Scientist: A histidine stands out at this site, on a helix beside a long loop. The target is a DUF2971 domain-containing protein from Eubacteriales, and the minibinder meets it with two helices.

Target: MKNEKKELYVKIVPEKNEIVCSGLSFDDFICYLPEPIENLINIAIDTCVEVSETNYKKGFPLFEGKAAIKKIAEQESYCFGNFCFVDYCSSEQVDQLTAQEISELLYLGHMFEPLHSPFFPQLQNRFAYLSHDDSWYWKLYAQNIDDFLYILCGRLAKCIELPLPDNTQMIHEQLLYKAREGILIDLNEAVCKNNGIDVRLYTIGEYANMDKILNYLSQIKKEANKTNWIHFRGKEWSIS

Starting binder: MSKEERIRRLKRAGNHEITDVNFEMLEALEEILDRGPDAEEEDELLEKFDDMVQEIKEKYKEKIEKVREED

The two are predicted to dock like this:
């Protein structure tokens, strides 16, 4: 049985199109996007998929269509290990990858950072998704950071059992502004109100390893640079 | 050990072999690109590694089928 984590860490580096986060799963990544992912290439690092049942092209496993992608989320093996997925629109884009692009895809997946760019013009990929440290956290490269903010809001809405907000653009801008400095949202500290729920948001800075956050959680909260509240009020959210 | 566990270990072993091929491929591609791009040499290398992946895939498919057929 999958357990949803209740401590969410997010740091966004907009100039790199980069998000580092913990507490979100691959299922969260695919479930909350406003435009779904159609196809994924896997760059195998550890163990992510069944070799014998997977379609391969140019040496990479391909997952084409929503059913194939959903099956990735159902496999226990990907709750453990390091892996990389890059999306694409059609198999012909994969056929046309050059040796340089294939070398850079391999680099991205195995080194957990791009050689030059996480975005490949031949694939027109919207994302490069990297699971790290036995899936304790992921690094997401997104052409449009707003897509990640939809994921975050979708997960928050699910956890508090409320609908997505109507004021999405304002909330996305506020979350992006805060997440530049690295934020922790602790859903265990949710406070029920007559007309909604309040959840604390801590600005805690950069962390590369979620173990450090969890091991020193109380101290990190006490020493947070800033503390704010996310106020969930039906379809209208605010941050103060 | 159970059939299910043996199959799971075979799947993991296959994935590890594919990962090894990917590291070899990365190193080989870097060497060719460092010398200067050559489209024919690049295409031959990519086809070679695709063939290696297909061989590993078929090898483990056969191994898993044998386990499933055991009484």
């Amino acid at each position: 049985m999958k357990n949803e984590k209740k401590e969410l860490y997010v740091k966004i580096v907009p100039e790199k199109n980069e998000i580092v986060c913990s507490g979100l799963s691959f299922d969260d990544f695919i479930c909350y996007l406003p435009e779904p992912i159609e196809n994924l290439i896997n760059i195998a690092i550890d163990t992510c998929v069944e070799v014998s049942e997977t379609n391969y092209k140019k040496g990479f496993p391909l997952f084409e269509g929503k059913a194939a992608i959903k099956k990735i989320a159902e496999q226990e093996s990907y709750c453990f290990g390091n892996f990389c997925f890059v999306d694409y629109c059609s198999s012909e884009q994969v056929d046309q990858l050059t040796a340089q692009e294939i070398s850079e895809l391999l680099y991205l997946g195995h080194m957990f950072e791009p050689l030059h760019s996480p975005f490949f013009p031949q694939l027109q990929n919207r994302f490069a998704y990297l699971s790290h440290d036995d899936s304790w956290y992921w690094k997401l490269y997104a052409q449009n950071i707003d897509d990640f903010l939809y994921i975050l809001c979708g997960r928050l809405a699910k956890c508090i059992e409320l609908p997505l907000p109507d004021n999405t653009q304002m909330i996305h801008e506020q979350l992006l502004y805060k997440a530049r400095e690295g934020i922790l949202i602790d859903l265990n500290e949710a406070v029920c109100k007559n007309n909604g729920i309040d959840v604390r948001l801590y600005t805690i800075g950069e962390y590369a390893n979620m173990d450090k956050i969890l091991n020193y959680l109380s101290q990190i909260k006490k020493e947070a640079n800033k503390t704010n509240w996310i106020h969930f009020r039906g379809k209208e959210w605010s941050i103060s | 050990m159970s059939k299910e566990e043996r199959i799971r270990r075979l799947k993991r072993a296959g994935n590890h072999e594919i990962t090894d091929v990917n590291f070899e491929m990365l190193e080989a591609l870097e060497e060719i690109l460092d010398r200067g791009p050559d489209a024919e040499e690049e295409d031959e290398l990519l086809e070679k590694f695709d063939d290696m992946v297909q061989e590993i895939k078929e090898k483990y498919k056969e191994k898993i089928e044998k386990v499933r057929e055991e009484d």

Colleague: That is the target's H110. The structures and binding effects we discuss all come from computation, not measurement.

Scientist: Binder N22 rests on target L106 and H110, and D50 hydrogen-bonds to target G59's backbone. Would dropping N22L/D50S mean missing a better binder?

Colleague: No, predicted binding declines, with no reliable pose. Losing polar groups may hurt, but the replacements can't be judged separately.

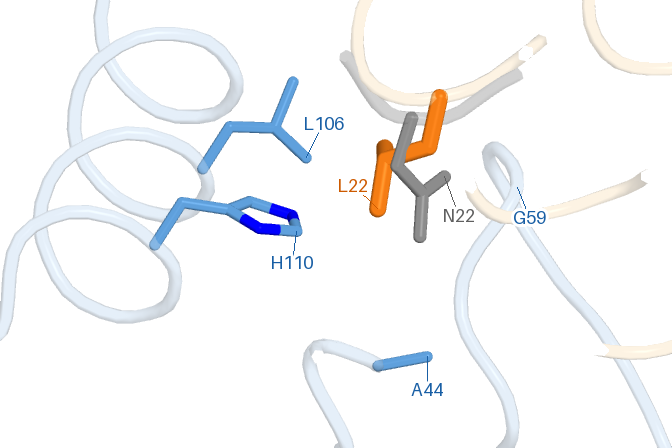
N22L overlaid on the earlier pose near target G59, L106 and H110, with the old side chain gray, the new orange and target residues blue. In every panel, a dashed line is a polar contact in that particular model; the description keeps to bonds found in a majority of the models.

Scientist: Binder N15 touches target T47. Is N15I tighter or looser than the incumbent, our best design so far?

Colleague: Looser, by prediction, and its placement is uncertain. A branched hydrocarbon may suit this loop's polar groups poorly.

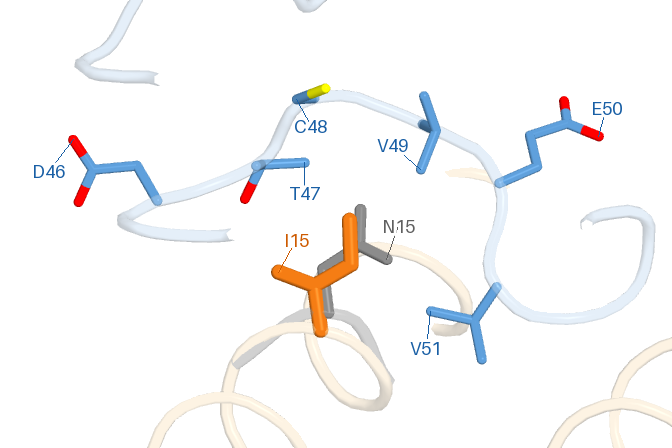
N15I overlaid on the earlier pose, along target D46 to V51.

Scientist: Binder L29 sits against target I102 and S103, while E30 grazes S103 and Y107. Would ordering L29Y/E30Q give me a better binder?

Colleague: No, a worse one is expected, without a dependable pose. Tyrosine might crowd the target helix, though E30Q could contribute.

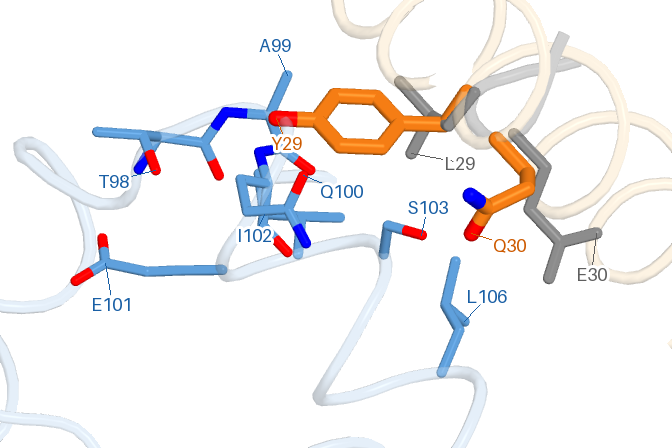
L29Y/E30Q overlaid on the earlier pose, near target I102 and S103.

Scientist: Binder N15, F23 and L29 touch target T47, H110 and I102/S103, respectively. Does N15S/F23S/L29G weaken binding?

Colleague: Yes, in the prediction, which settles on no clear pose. Shrinking all three probably sacrifices packing, and glycine can destabilize a helix.

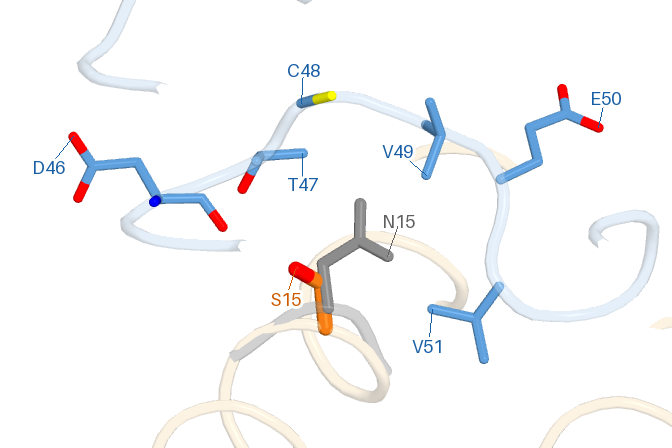
N15S overlaid on the earlier pose, near target T47 and V49.

Scientist: Binder L33 touches target Q100, L46 touches A99 and I102, and A39 has no steady partner. Does L33F/A39E/L46T damage the interface?

Colleague: Yes, predicted binding suffers, and the docking is uncertain. Threonine may cover I102 less well, but no replacement is isolated.

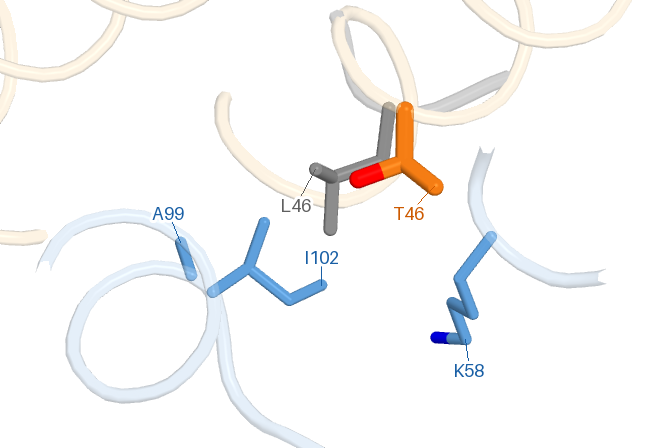
L46T overlaid on the earlier pose, near target A99 and I102.

Scientist: Binder L26 lies against target S103, L106 and Y107. Would I miss anything by dropping L26A?

Colleague: No, modelled binding falls, and no convincing pose emerges. Alanine is presumably too short to cover this largely hydrophobic patch.

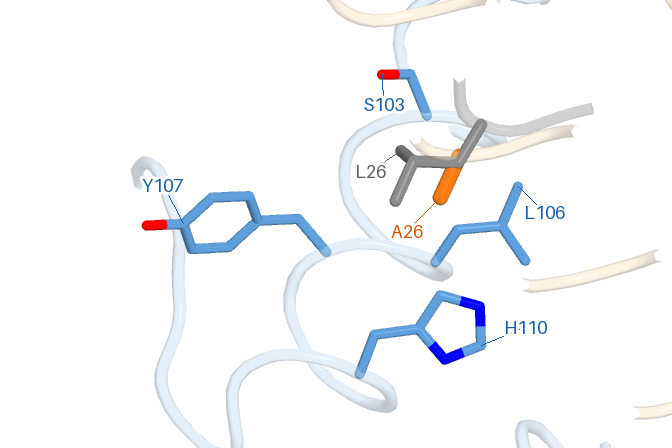
L26A beside target S103, L106 and Y107.

Scientist: Binder K11 forms a salt bridge with target E50, and V53 touches Y56. Is K11N/V53I tighter or looser?

Colleague: Tighter, as computed, so it becomes the incumbent. N11 still touches E50, trading the salt bridge for a hydrogen bond to target V51's backbone. I53 reaches target G59 as well as Y56, and binder N22 takes over from D50 in bonding to G59's backbone. Either replacement could explain the gain.

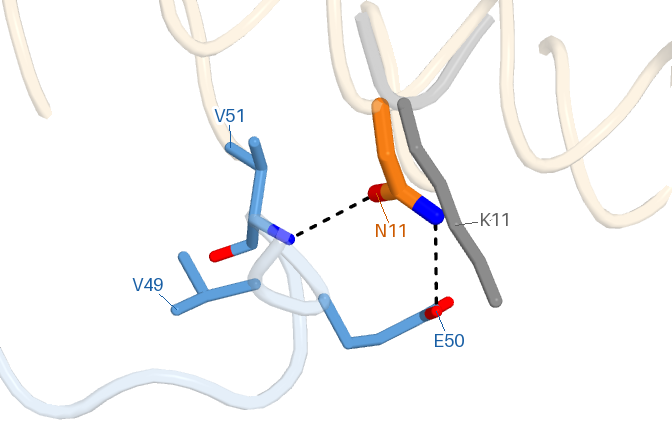
K11N beside target V49, E50 and V51.

Scientist: Back to binder L29, against target I102 and S103. Would ordering L29M improve on the incumbent?

Colleague: No, it is predicted to be worse. Methionine touches target A99 instead of those two, suggesting that leucine's shape matters beyond its hydrophobicity.

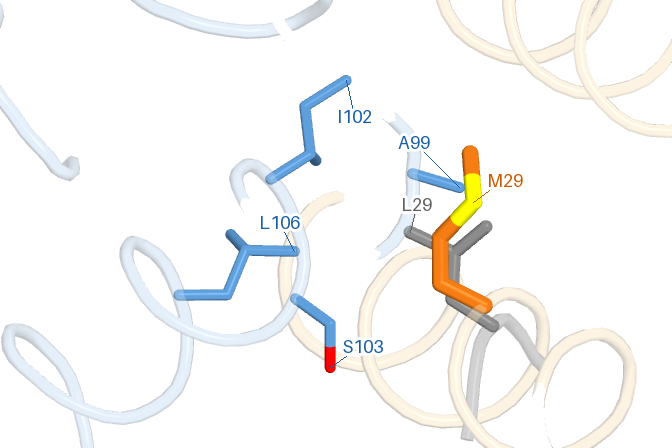
L29M near target A99, I102 and S103.

Scientist: Binder R68, late in the second helix, makes a salt bridge with target E50. Does R68M weaken binding?

Colleague: Yes, the predicted loss is large, with no trustworthy pose. Methionine cannot pair with the carboxylate, so that bridge may be an important anchor.

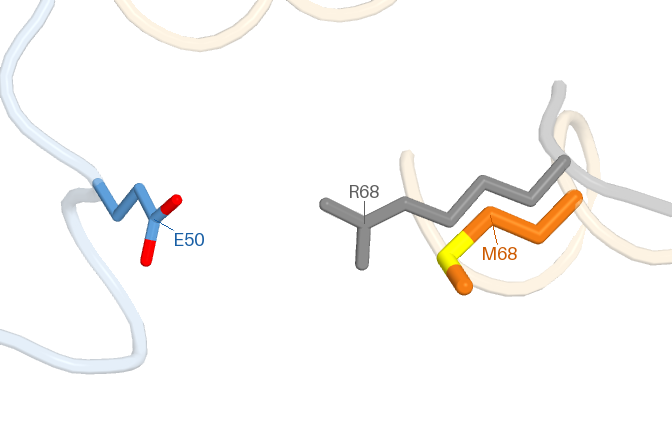
R68M near target E50.

Scientist: Binder I53 touches target Y56 and G59. Can you tell whether I53Y damages the interface?

Colleague: Yes, binding is expected to suffer. Tyrosine keeps G59 but loses Y56, and binder N22's backbone partner shifts from target G59 to I43. The ring may be too bulky here.

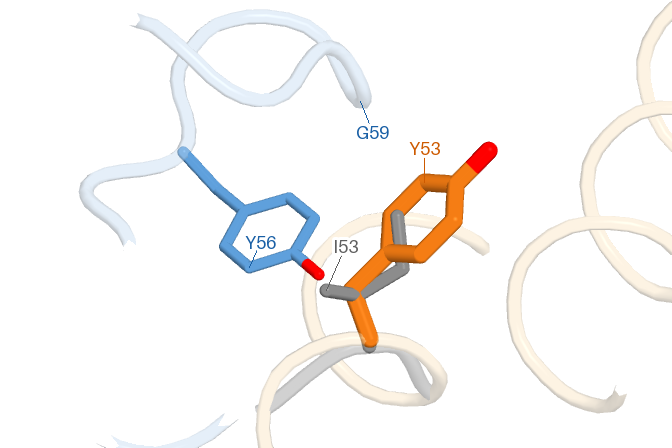
I53Y beside target Y56 and G59.

Scientist: Binder G14 grazes target V51, F23 rests on H110, and R68 pairs with E50. Can I drop G14M/F23S/R68K?

Colleague: Yes, predicted binding falls sharply, and the pose is unresolved. Lysine retains the charge, but its shorter reach, crowding at 14 or the missing ring at 23 could each hurt.

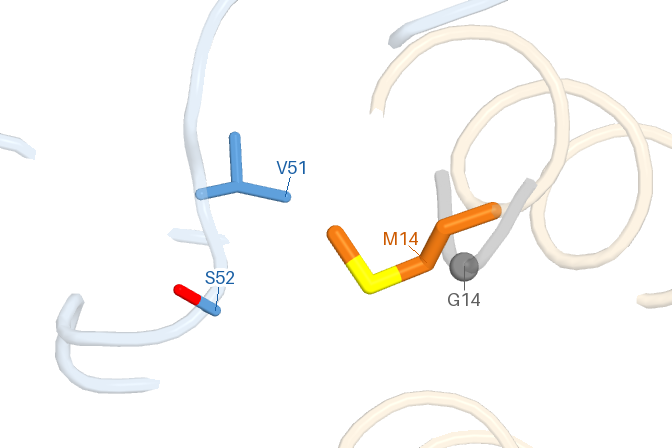
G14M near target V51 and S52.

Scientist: Binder E42 touches target A99. Is E42W tighter or looser?

Colleague: Looser, in the model. Tryptophan still touches only A99, while binder L29 loses target I102. The bulk may disturb neighbouring packing, despite added loop contacts elsewhere.

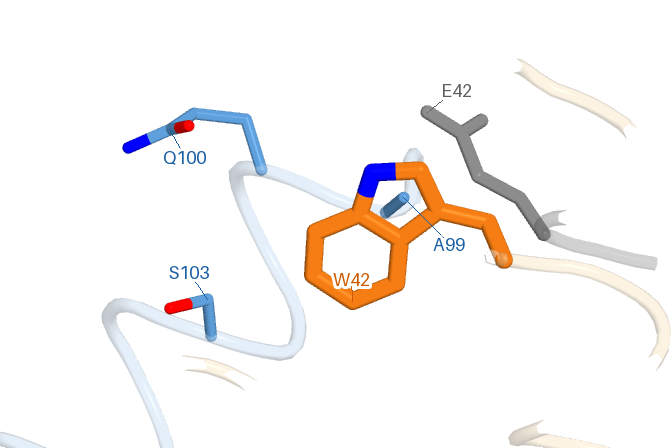
E42W near target A99, Q100 and S103.

Scientist: Binder N22 bonds to target G59's backbone and touches L106. Would ordering N22Q give me a better binder?

Colleague: Yes, a much better one by prediction, and our new incumbent. Glutamine hydrogen-bonds to H110 and the backbones of target N42, A44 and G59, while packing against I43, L106 and H110. One extra methylene apparently lets the amide link the target's loops and helix.

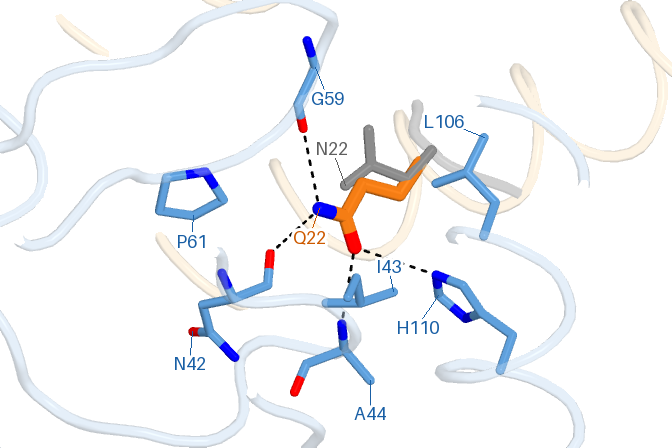
N22Q among target N42, A44, G59, L106 and H110.

Scientist: Binder L29 still meets target I102 and S103, and E30 skims S103 and Y107. Does L29V/E30Q weaken binding?

Colleague: Yes, the computed drop is large. Valine touches A99 instead, Q30 remains peripheral, and binder Q22 loses its bond to target N42. The shift resembles L29M, so I suspect valine, though E30Q isn't excluded.

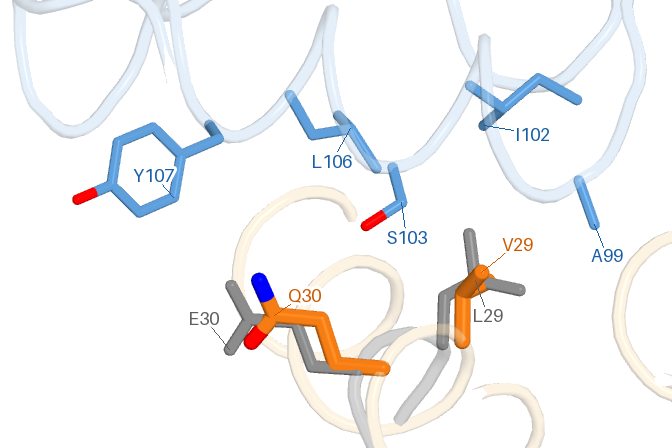
L29V/E30Q near target A99, I102, S103 and Y107.

Scientist: Binder N11 lines target C48 to V51, Q22 holds that hydrogen-bond network, and K61 touches S52. Does N11Y/Q22R/K61R damage the interface?

Colleague: Yes, severely, according to the prediction. Y11 bonds to target E50 but loses C48, V49 and V51. R22 keeps its bonds to A44 and G59 but loses N42 and H110, and R61 has no steady partner. All three probably fit less well, though their shares are unknown.

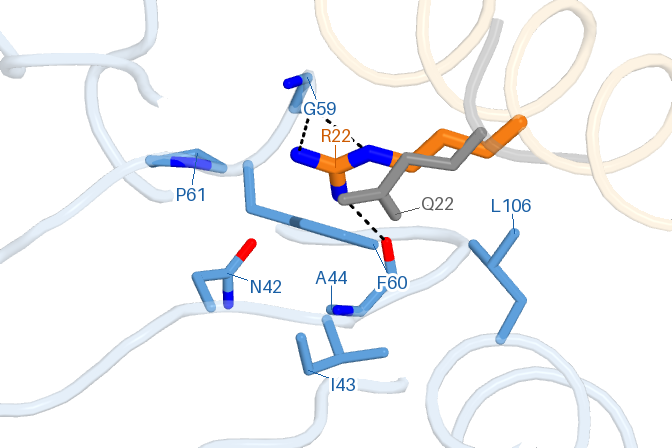
Q22R near target N42, A44, G59 and L106.

Scientist: Binder F23 rests on target H110. Would dropping F23W mean missing a better binder?

Colleague: No, predicted binding is about the same, so the incumbent stays. Tryptophan adds a hydrogen bond to H110 and packing on target M111, but binder Q22 loses its bond to N42, perhaps offsetting the gain.

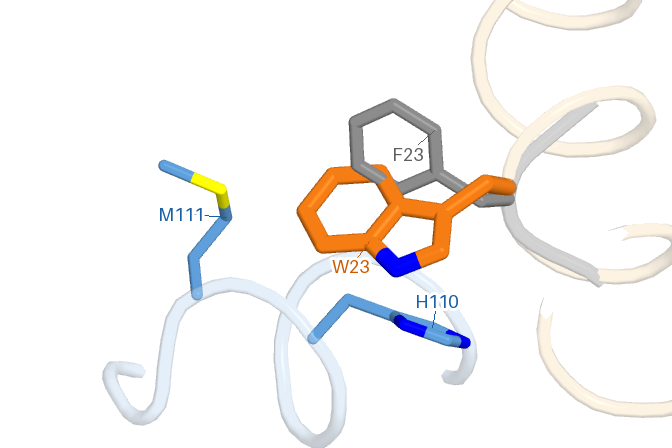
F23W beside target H110 and M111.

Scientist: Binder H16 hydrogen-bonds to target D46, T19 touches A44 and bonds to I45's backbone, and F23 rests on H110. Is H16K/T19N/F23W tighter or looser?

Colleague: Tighter, as modelled, and all three carry forward. K16 has no steady contact. N19 keeps threonine's contacts and adds packing on I45, while W23 again engages H110 and M111. Since F23W alone made little difference, the gain probably needs at least one of the others.

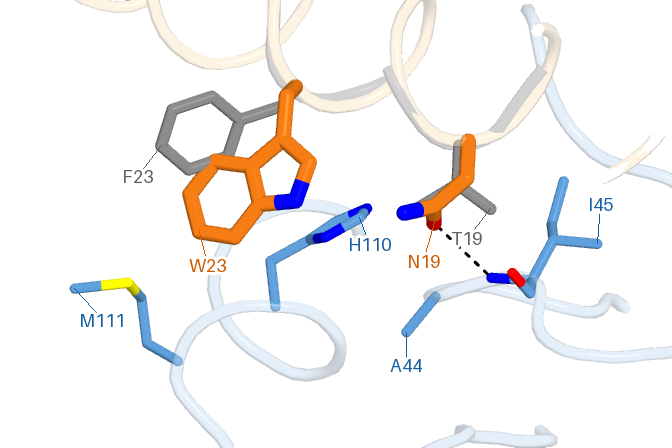
T19N and F23W beside target A44, I45, H110 and M111.

Scientist: Which design comes out best overall?

Colleague: That last mutant, K11N/H16K/T19N/N22Q/F23W/V53I relative to the start. Its predicted binding is far better, and its modelled interface is confident.

Final binder: MSKEERIRRLNRAGNKEINDVQWEMLEALEEILDRGPDAEEEDELLEKFDDMIQEIKEKYKEKIEKVREED

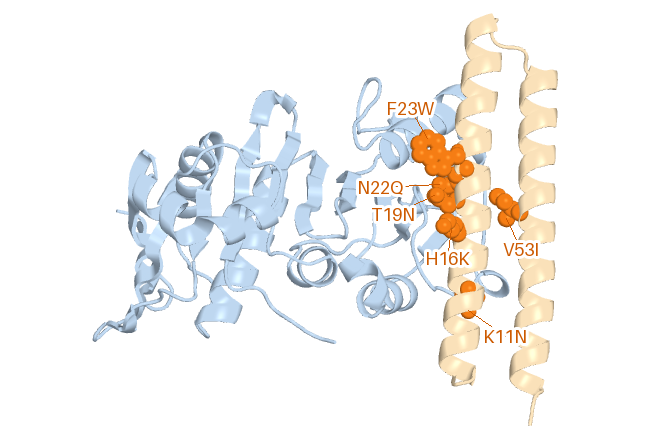
The final complex, with the target pale blue, the binder pale orange and changed side chains as orange spheres.

Scientist: So what does this target want from a binder?

Colleague: The predictions favor amides along the first helix that bond to the target's exposed backbone: binder N11 to V51, N15 to T47 and V49, and N19 to I45. Glutamine at 22, which also reaches H110, is the clearest single gain.

Against the target helix, they favor leucines at binder positions 26 and 29, covering L106/Y107 and I102/S103, and either phenylalanine or tryptophan at 23 against H110. On the second helix, isoleucine at 53 suits target Y56 and G59, and arginine at 68 pairs with E50.

They argue against a branched hydrocarbon at binder position 15, alanine at 26, reshaping 29, large rings at 42 or 53, and removing the charge at 68.